The target is a bacterial cobyrinic acid a,c-diamide synthase, or one domain of it: MIITIASFKGGVGKSTTALHLAVYLQSKADTLLVDGDLNRSALDWASRGALPVKVVDEKQGVKFARQFEHIVIDTPARPDPEDLKTIAEGCDLLVLPTSPDALAIRATLQMVDALHSLQSNYKILLTVIPPKPNRSGSEARLAIQKAGLPIFQGGIRRLAVFQKAALEGISVGQVNDPYSKAAWQCYQQVGREILP

The starting binder is a 122-residue nanobody: EVQLVESGGGVVQPGRSLRLSCAASGFTVRYHEMHWVRQAPGKGLEWIGNIKYAGITNYNPSLKSLVTISRDDSTNTLYLQMNSLRAEDTAIYYCARIFRVFLLGLQLLDYWGKGTLVTVSS

Predicted structure:
Amino acid sequence: MIITIASFKGGVGKSTTALHLAVYLQSKADTLLVDGDLNRSALDWASRGALPVKVVDEKQGVKFARQFEHIVIDTPARPDPEDLKTIAEGCDLLVLPTSPDALAIRATLQMVDALHSLQSNYKILLTVIPPKPNRSGSEARLAIQKAGLPIFQGGIRRLAVFQKAALEGISVGQVNDPYSKAAWQCYQQVGREILP
Amino acid sequence: EVQLVESGGGVVQPGRSLRLSCAASGFTVRYHEMHWVRQAPGKGLEWIGNIKYAGITNYNPSLKSLVTISRDDSTNTLYLQMNSLRAEDTAIYYCARIFRVFLLGLQLLDYWGKGTLVTVSS
Repeated sequence: MIITIASFKGGVGKSTTALHLAVYLQSKADTLLVDGDLNRSALDWASRGALPVKVVDEKQGVKFARQFEHIVIDTPARPDPEDLKTIAEGCDLLVLPTSPDALAIRATLQMVDALHSLQSNYKILLTVIPPKPNRSGSEARLAIQKAGLPIFQGGIRRLAVFQKAALEGISVGQVNDPYSKAAWQCYQQVGREILP
Repeated sequence: EVQLVESGGGVVQPGRSLRLSCAASGFTVRYHEMHWVRQAPGKGLEWIGNIKYAGITNYNPSLKSLVTISRDDSTNTLYLQMNSLRAEDTAIYYCARIFRVFLLGLQLLDYWGKGTLVTVSS
């Protein structure tokens, strides 16, 4: 299965999502994570520690892709219309991470408008969800649902342990931190929705 | 081990309908793009259509009104419904799994069934 992570705005957890979904899928079958992002965030993460998933650039992704049952692709931010068509046609599922803030939601809706003409299989993932009593997460979910747009039931909480995982170059479930299990459970729920 | 087994072929009269099955094992059909392809005697392969992960279907324009692709996720089975069969529809029918990654420049047919023969004759 080929899963691509795309966004129109930075800071929505695109590379974190690509990495953790790849780690989840690796628990089910051999999985390749392709870092297509110009900042090389996933490769840089992998260079600092030990991940249970192979992480490569696009060139090595072409070389190794046939050896893996699953491929997760972290794309460049803000794809133009031609690149968006290529991305949408090249995957089985397009995951669109968004934080619940107005700028991120607006950027996501612009991407969805472009995707409608392509008949792509996409699903929105709420990320960086603030804790109660902040209601921006639940309000964003309701707005997306009222628009009739596909959204994951799961969401990714805003947790400092994700920054610690990035610094150590490991998955969030491997961090020695009180919140590592809860953070990993967020991605496990999303993974179960992809592979029920 | 990945396997695809086509069934439901045989001899059928012109103007009749036939449903072919493709039983898959070793992978989940729902998670992959699946194709139907046929080969008439002495001819090359002809693409019939596909079904994607989300259930979106695409068809060869020359066959679009005559065929329907579906799947049953509970039985891990792909189907080809064919209507108004003609003698020119006599062929071996294959199901296949395709692997396509445009971002990586990859297009692969990684697994095929053995095929099922359909003979349309009066």

The site on the target includes helical residues from Glu58 to Arg66 and from Asp83 to Glu89, strand residues such as Met1, Ile2, Val34 and Ile73, the loops at Phe68–Glu69 and Gly90–Asp92, and the chain's end at Pro196. Numbering is sequential along each chain and follows no antibody scheme. All structures, and the effect of every mutation, are computed rather than measured. Each round mutates the incumbent, the best binder so far, which stays in place unless a variant ranks above it.

Round 1 makes A54S in CDR2, where Ala54 only grazes target Asn121. On this prediction, the mutation would make binding about the same, and it is not kept. Ser54 has the same marginal contact, so the added hydroxyl apparently finds no useful partner.

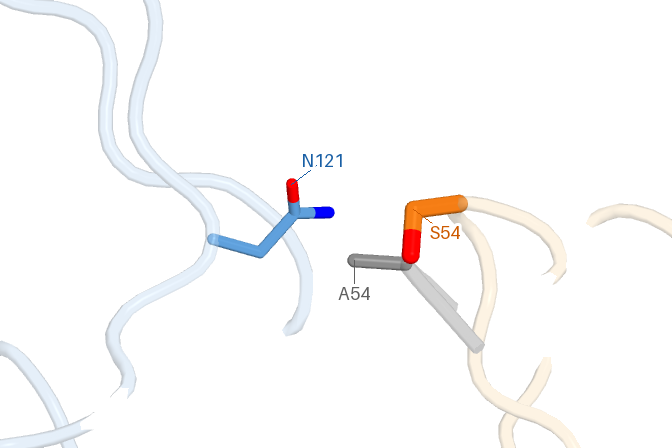
A54S beside target Asn121, with the old side chain in gray, the new one in orange and target residues in blue. Each close-up shows one of several predicted models, with close polar atoms joined by dashes; some don't hold up in repeat predictions, and the text doesn't count them.

Round 2 pairs A54S with I56T, at CDR2 residues that brush target Asn121 and Gln119, respectively. This variant is predicted to bind about as strongly as the incumbent, which stays. Ser54 remains near Asn121, and Thr56 has no persistent contact. Binder Val101 gains target Val62 while binder Phe102 loses target Gly90. Both mutated positions seem peripheral.

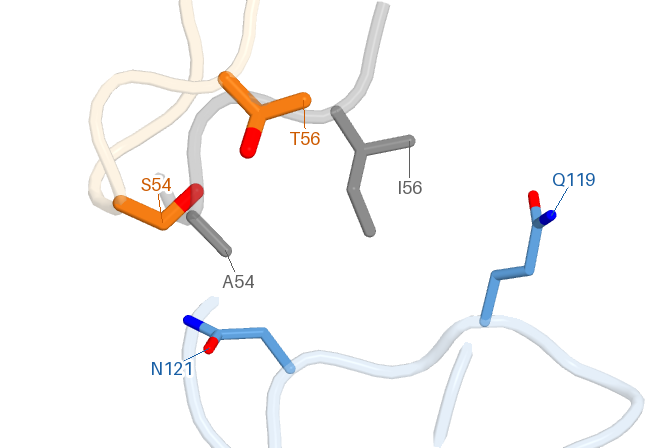
A54S and I56T with target Gln119 and Asn121.

Round 3 combines Y31F and L106H. Tyr31 in CDR1 rests on target Met1 and Leu195, and Leu106 in CDR3 on target Val62. Grafting the pair onto the incumbent loosens its predicted grip, and both are dropped. The variant cannot be placed reliably on the target. Either the missing hydroxyl or a polar histidine beside a valine could be responsible.

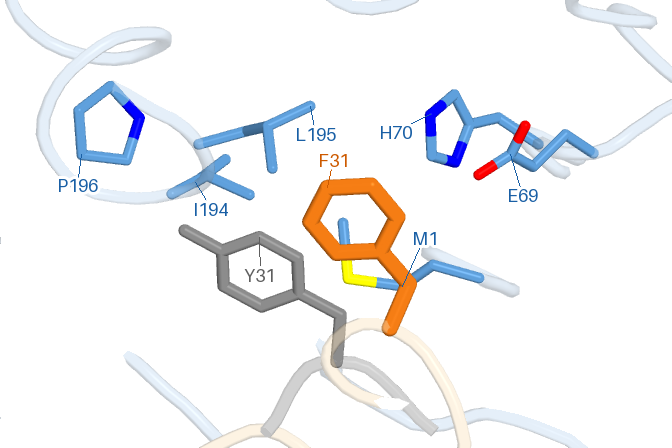
Y31F with target Met1, Leu195, Pro196 and their neighbours.

Round 4 tests Y53V with L108F. Tyr53 in CDR2 lies against target Met1, Asp92 and Leu93, whereas Leu108 in CDR3 has no regular partner. When both are introduced, modelled binding declines, and the incumbent stands. No dependable pose emerges. Valine probably cannot cover the surface that the tyrosine ring spans, although L108F may also contribute.

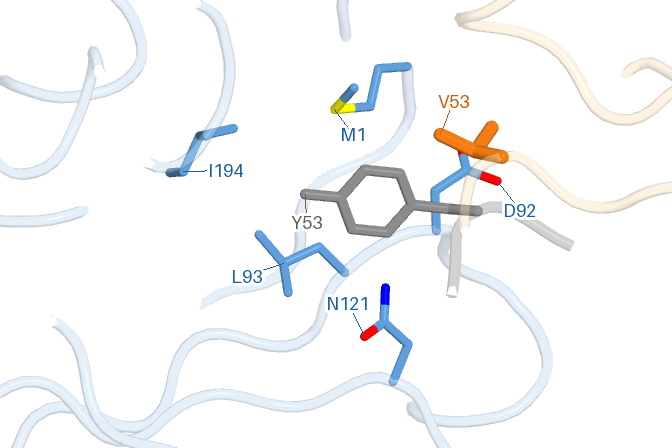
Y53V with target Met1, Asp92, Leu93, Asn121 and Ile194.

Round 5 makes F99R and L104F in CDR3. Phe99 contacts target Ile2 and Ala65, and Leu104 contacts target Val34 and Glu58. On this prediction, the pair would make binding far stronger, and the variant becomes the incumbent. Arg99 still lies against Ile2 and adds hydrogen bonds to the target backbone at Ala65, Phe68 and Glu69. Phe104 spreads across target Val34, Gly61, Val62 and Ala65, while binder Phe102 loses target Gly90. Arginine plausibly suits this spot because its aliphatic stem preserves packing while its tip donates hydrogen bonds to backbone carbonyls. The ring at 104 also covers more nonpolar surface, so the gain cannot be assigned to either mutation alone.

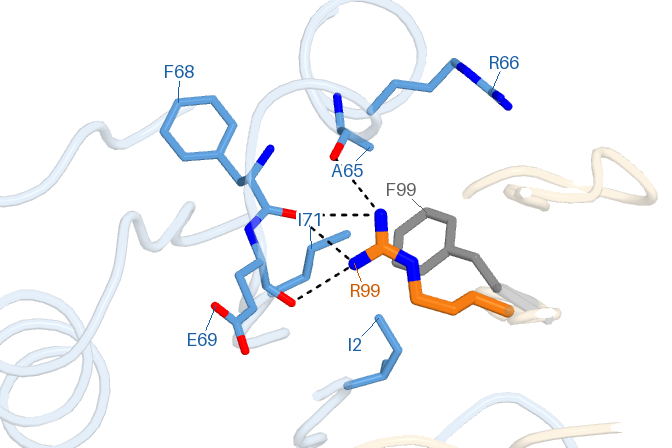
F99R with target Ile2, Ala65, Arg66, Phe68, Glu69 and Ile71.

Round 6 introduces Y31K. Tyr31 now sits against target Met1, His70 and Leu195 and hydrogen-bonds to the backbone of target Pro196. This variant is predicted to bind far more weakly than the incumbent and is discarded. Its placement is too uncertain to assign contacts, but a flexible, charged lysine is probably a poor substitute for a ring lying on methionine and leucine.

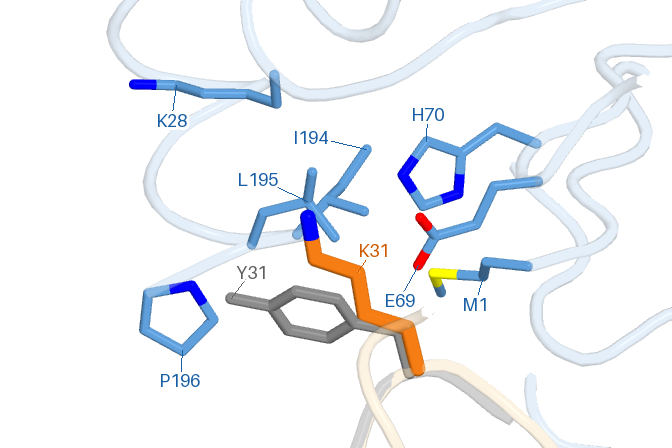
Y31K, laid onto the earlier design's pose, near target Met1, His70, Leu195 and Pro196.

Round 7 replaces the same tyrosine through Y31V. Grafting it onto the incumbent loosens the modelled grip, so Tyr31 stays. Val31 holds on to target Met1 and Leu195 but loses His70 and the bond to Pro196. Binder Phe27, Thr28 and His32 also lose contacts with target Glu69, although new ones appear, including a salt bridge from binder Arg97 to that glutamate. A small nonpolar residue seems to do only part of the tyrosine's work.

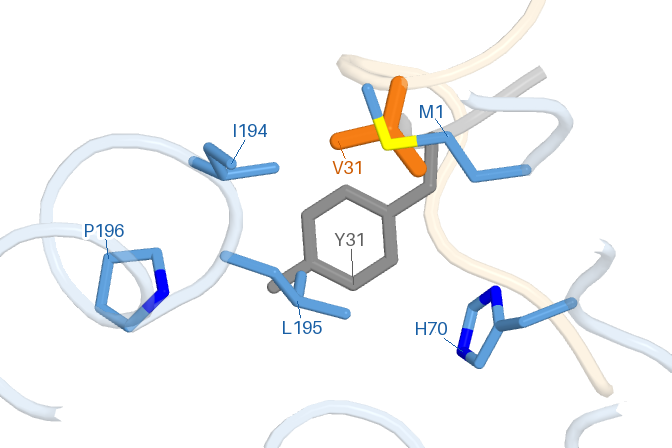
Y31V with target Met1, His70, Ile194, Leu195 and Pro196.

Round 8 makes L103P in CDR3, where Leu103 leans on target Glu58 and Ile73. When proline is introduced, predicted binding declines sharply, and the mutation is dropped. There is no trustworthy pose to inspect. Proline restricts the backbone and removes an amide hydrogen, so it may distort the loop.

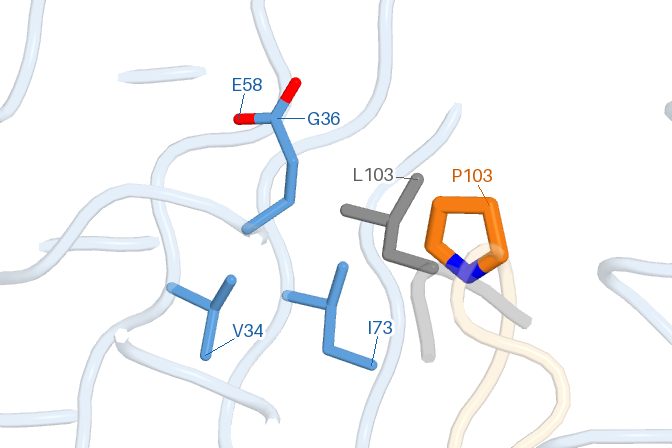
L103P with target Val34, Gly36, Glu58 and Ile73.

Round 9 tests D110A in CDR3. Asp110 hydrogen-bonds through its backbone to target Arg66. On this prediction, the mutation would make binding weaker, and it is not kept. Ala110 scarcely reaches Arg66. Binder His32 and Arg99 lose hydrogen bonds to target Glu69 and Ala65, respectively, and binder Val101 leaves target Ile2. The aspartate may help position the loop, and its charge would complement the target arginine.

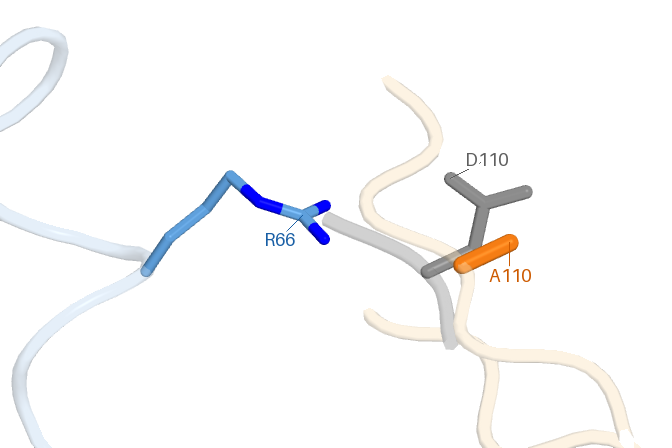
D110A with target Arg66.

Round 10 combines F27K and F104V. Phe27 in CDR1 lies against target Glu69, and Phe104 covers target Val34, Gly61, Val62 and Ala65. This variant is expected to bind far more weakly than the incumbent and is set aside. It has no well-defined placement. Removing two rings probably sacrifices packing, but their separate costs are unknown.

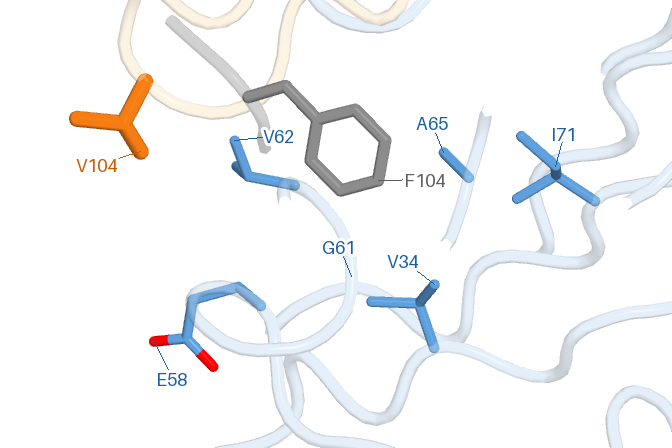
F104V, laid onto the earlier design's pose, near target Val34, Gly61, Val62 and Ala65.

Round 11 makes L103G, removing the side chain that meets target Glu58 and Ile73. Grafting it onto the incumbent leaves the predicted grip essentially unchanged, and Leu103 is retained. Gly103 only skims Glu58, but binder Phe102 picks up target Ile73 and Thr75, and binder Leu106 picks up target Thr86. These neighbours seem to compensate, which suggests that proline's cost comes from backbone geometry more than from losing the leucine.

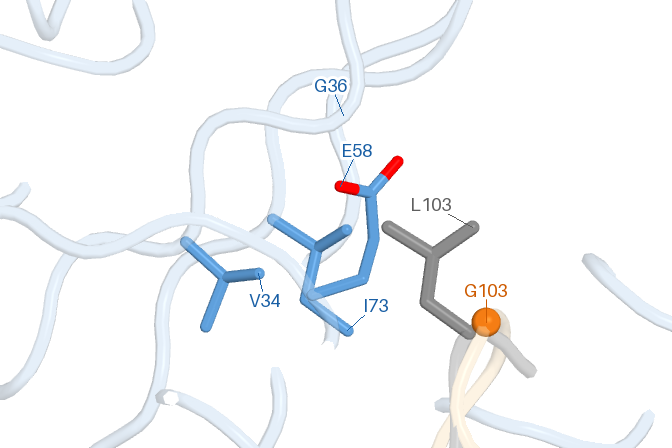
L103G with target Val34, Gly36, Glu58 and Ile73.

Round 12 introduces F102Y in CDR3, where Phe102 rests on target Asp83, Thr86 and Ile87. With this mutation, modelled binding improves, and the variant becomes the incumbent. Tyr102 contacts target Thr75, Thr86 and Ile87, and its backbone hydrogen-bonds to that of target Gly90. The backbone of binder Leu108 also gains a bond to target Arg66. Neither bond uses the new hydroxyl, so the benefit may come from a reseating of the ring and loop.

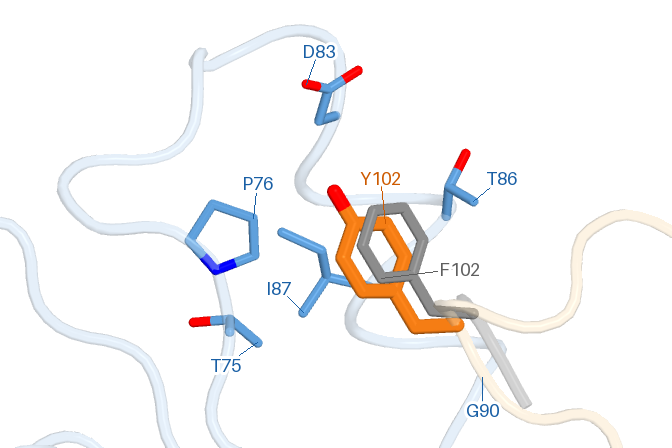
F102Y with target Thr75, Pro76, Asp83, Thr86, Ile87 and Gly90.

Round 13 pairs Y102E with F104Y, changing that tyrosine and the phenylalanine modelled earlier against target Val34 and Val62. On this prediction, the pair would make binding far weaker, and neither is kept. Glu102 lies on target Thr86, Glu89 and Gly90 without the backbone bond, and Tyr104 meets target Val34, Glu58 and Ile73. Binder Phe27, Thr28 and Arg99 lose contacts with target Glu69. Repulsion from Glu89 and a hydroxyl on a largely nonpolar patch are both plausible causes.

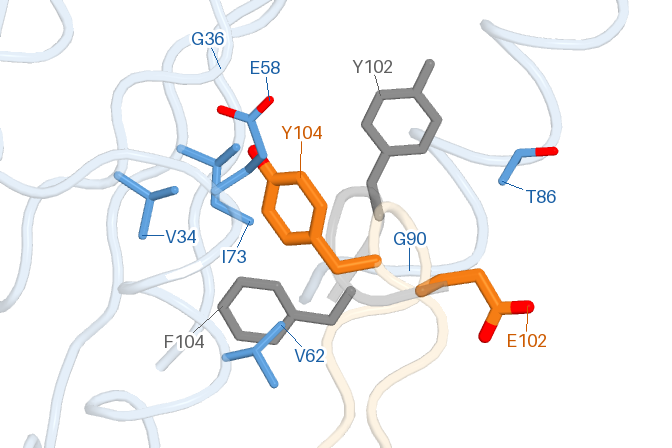
Y102E and F104Y with target residues including Val34, Glu58, Ile73, Thr86 and Gly90.

Round 14 tests D110Y. In the incumbent, Asp110 makes both a backbone hydrogen bond and a salt bridge to target Arg66. This variant is predicted to bind far more weakly and is discarded. Tyr110 hardly contacts Arg66, and binder Phe27, Thr28 and His32 lose contacts with target Glu69, though binder Arg99 gains target Ile71. Since small and large neutral replacements both rank lower, the negative charge probably matters, with bulk perhaps an added cost.

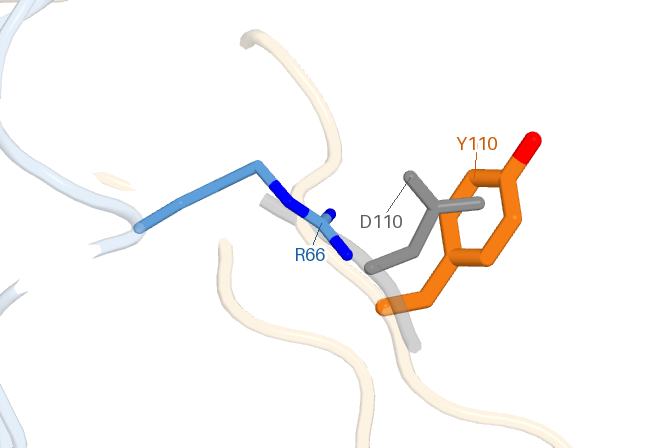
D110Y with target Arg66.

Round 15 makes Y111N in CDR3, where Tyr111 hydrogen-bonds to the backbone of target Arg66. Grafting it onto the incumbent improves the predicted grip, and it is carried forward. Asn111 has no lasting target contact, while binder Tyr31 regains its bond to the backbone of target Pro196. This exchange of contacts does not clearly explain the gain.

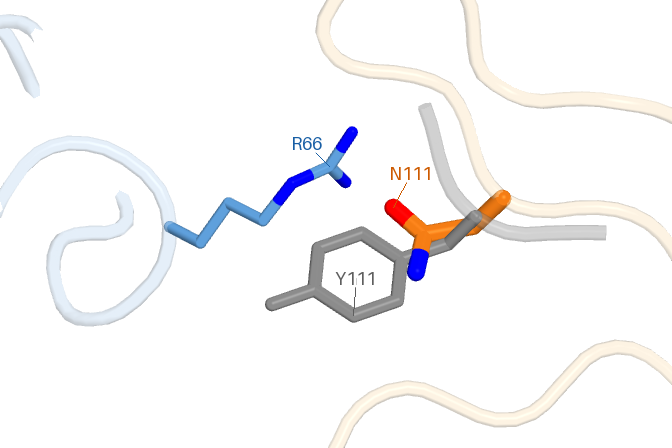
Y111N with target Arg66.

Round 16 combines R99L and Q107V in CDR3. Arg99 lies on target Ile2 and bonds to the backbone of target Phe68 and Glu69, while Gln107 grazes target Val62. When both are introduced, computed binding declines steeply, and the incumbent stands. Leu99 keeps Ile2 but cannot make the side-chain hydrogen bonds. Val107 settles on Val62 and binder Leu103 gains packing, but binder His32, Tyr53 and Val101 lose contacts. Loss of the arginine's bonds is a likely cause, though it is not tested alone.

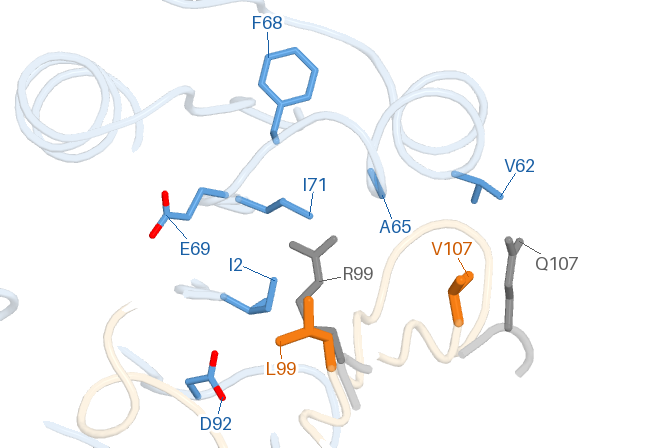
R99L and Q107V with target residues including Ile2, Val62, Phe68 and Glu69.

Round 17 combines H32N and Q107I. His32 in CDR1 lies against and hydrogen-bonds to target Glu69, and Gln107 just reaches target Val62. On this prediction, the pair would make binding stronger, and both are kept. Ile107 sits against Val62, whereas Asn32 only brushes target Met1 and Glu69. Binder Arg97 forms a salt bridge to Glu69 as binder Phe27 and Thr28 release it. Binder Arg100 gains a backbone-to-backbone bond with target Cys91, and binder Val101 loses target Ile73. A better nonpolar match at Val62, a charged partner for Glu69, or both could account for the result.

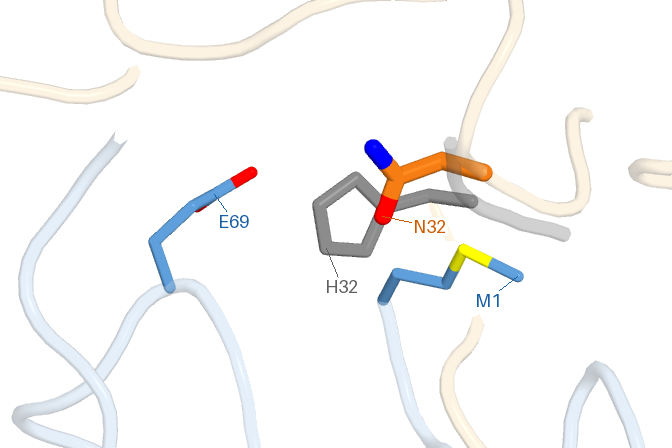
H32N with target Met1 and Glu69.

The best design overall carries H32N, F99R, F102Y, L104F, Q107I and Y111N, and ranks far above the start with a confidently predicted interface: EVQLVESGGGVVQPGRSLRLSCAASGFTVRYNEMHWVRQAPGKGLEWIGNIKYAGITNYNPSLKSLVTISRDDSTNTLYLQMNSLRAEDTAIYYCARIRRVYLFGLILLDNWGKGTLVTVSS

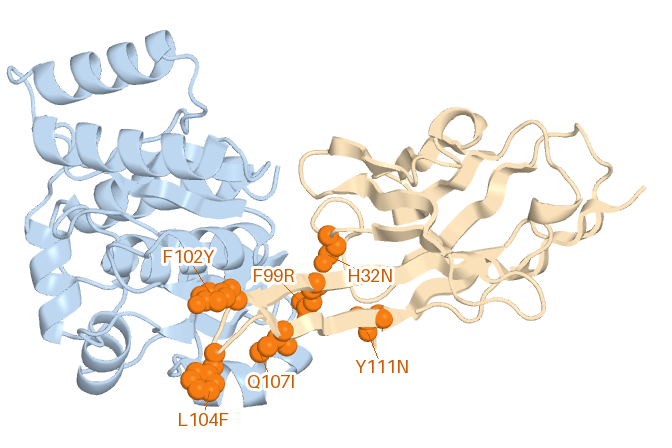
The whole final complex, with the target in pale blue, the binder in pale orange and the side chains that differ from the start as orange spheres.

For this target, the predictions favor a binder whose CDR3 combines nonpolar packing with hydrogen bonds to the target backbone. Arg99 does both, at target Ile2, Phe68 and Glu69, as does Tyr102 at target Thr86, Ile87 and Gly90. Aliphatic side chains at binder 101, 103, 106, 107 and 109 cover the adjoining strands and helices. Phenylalanine is favored at 104, but only in paired mutations, and in the final model binder Leu103 occupies much of its earlier patch. Outside CDR3, tyrosines at 31 and 53 cover target Met1 and bond to the backbone near the chain's end. Charge pairing is favored between binder Arg97 and target Glu69, as is aspartate at 110, although its bridge to target Arg66 is not among the final contacts. The predictions disfavor lysine or valine at 31, proline at 103 and neutral replacements at 110. On the less certain evidence of paired mutations, they also argue against shrinking 53 or 104, placing an acid at 102, or leaving 99 purely nonpolar.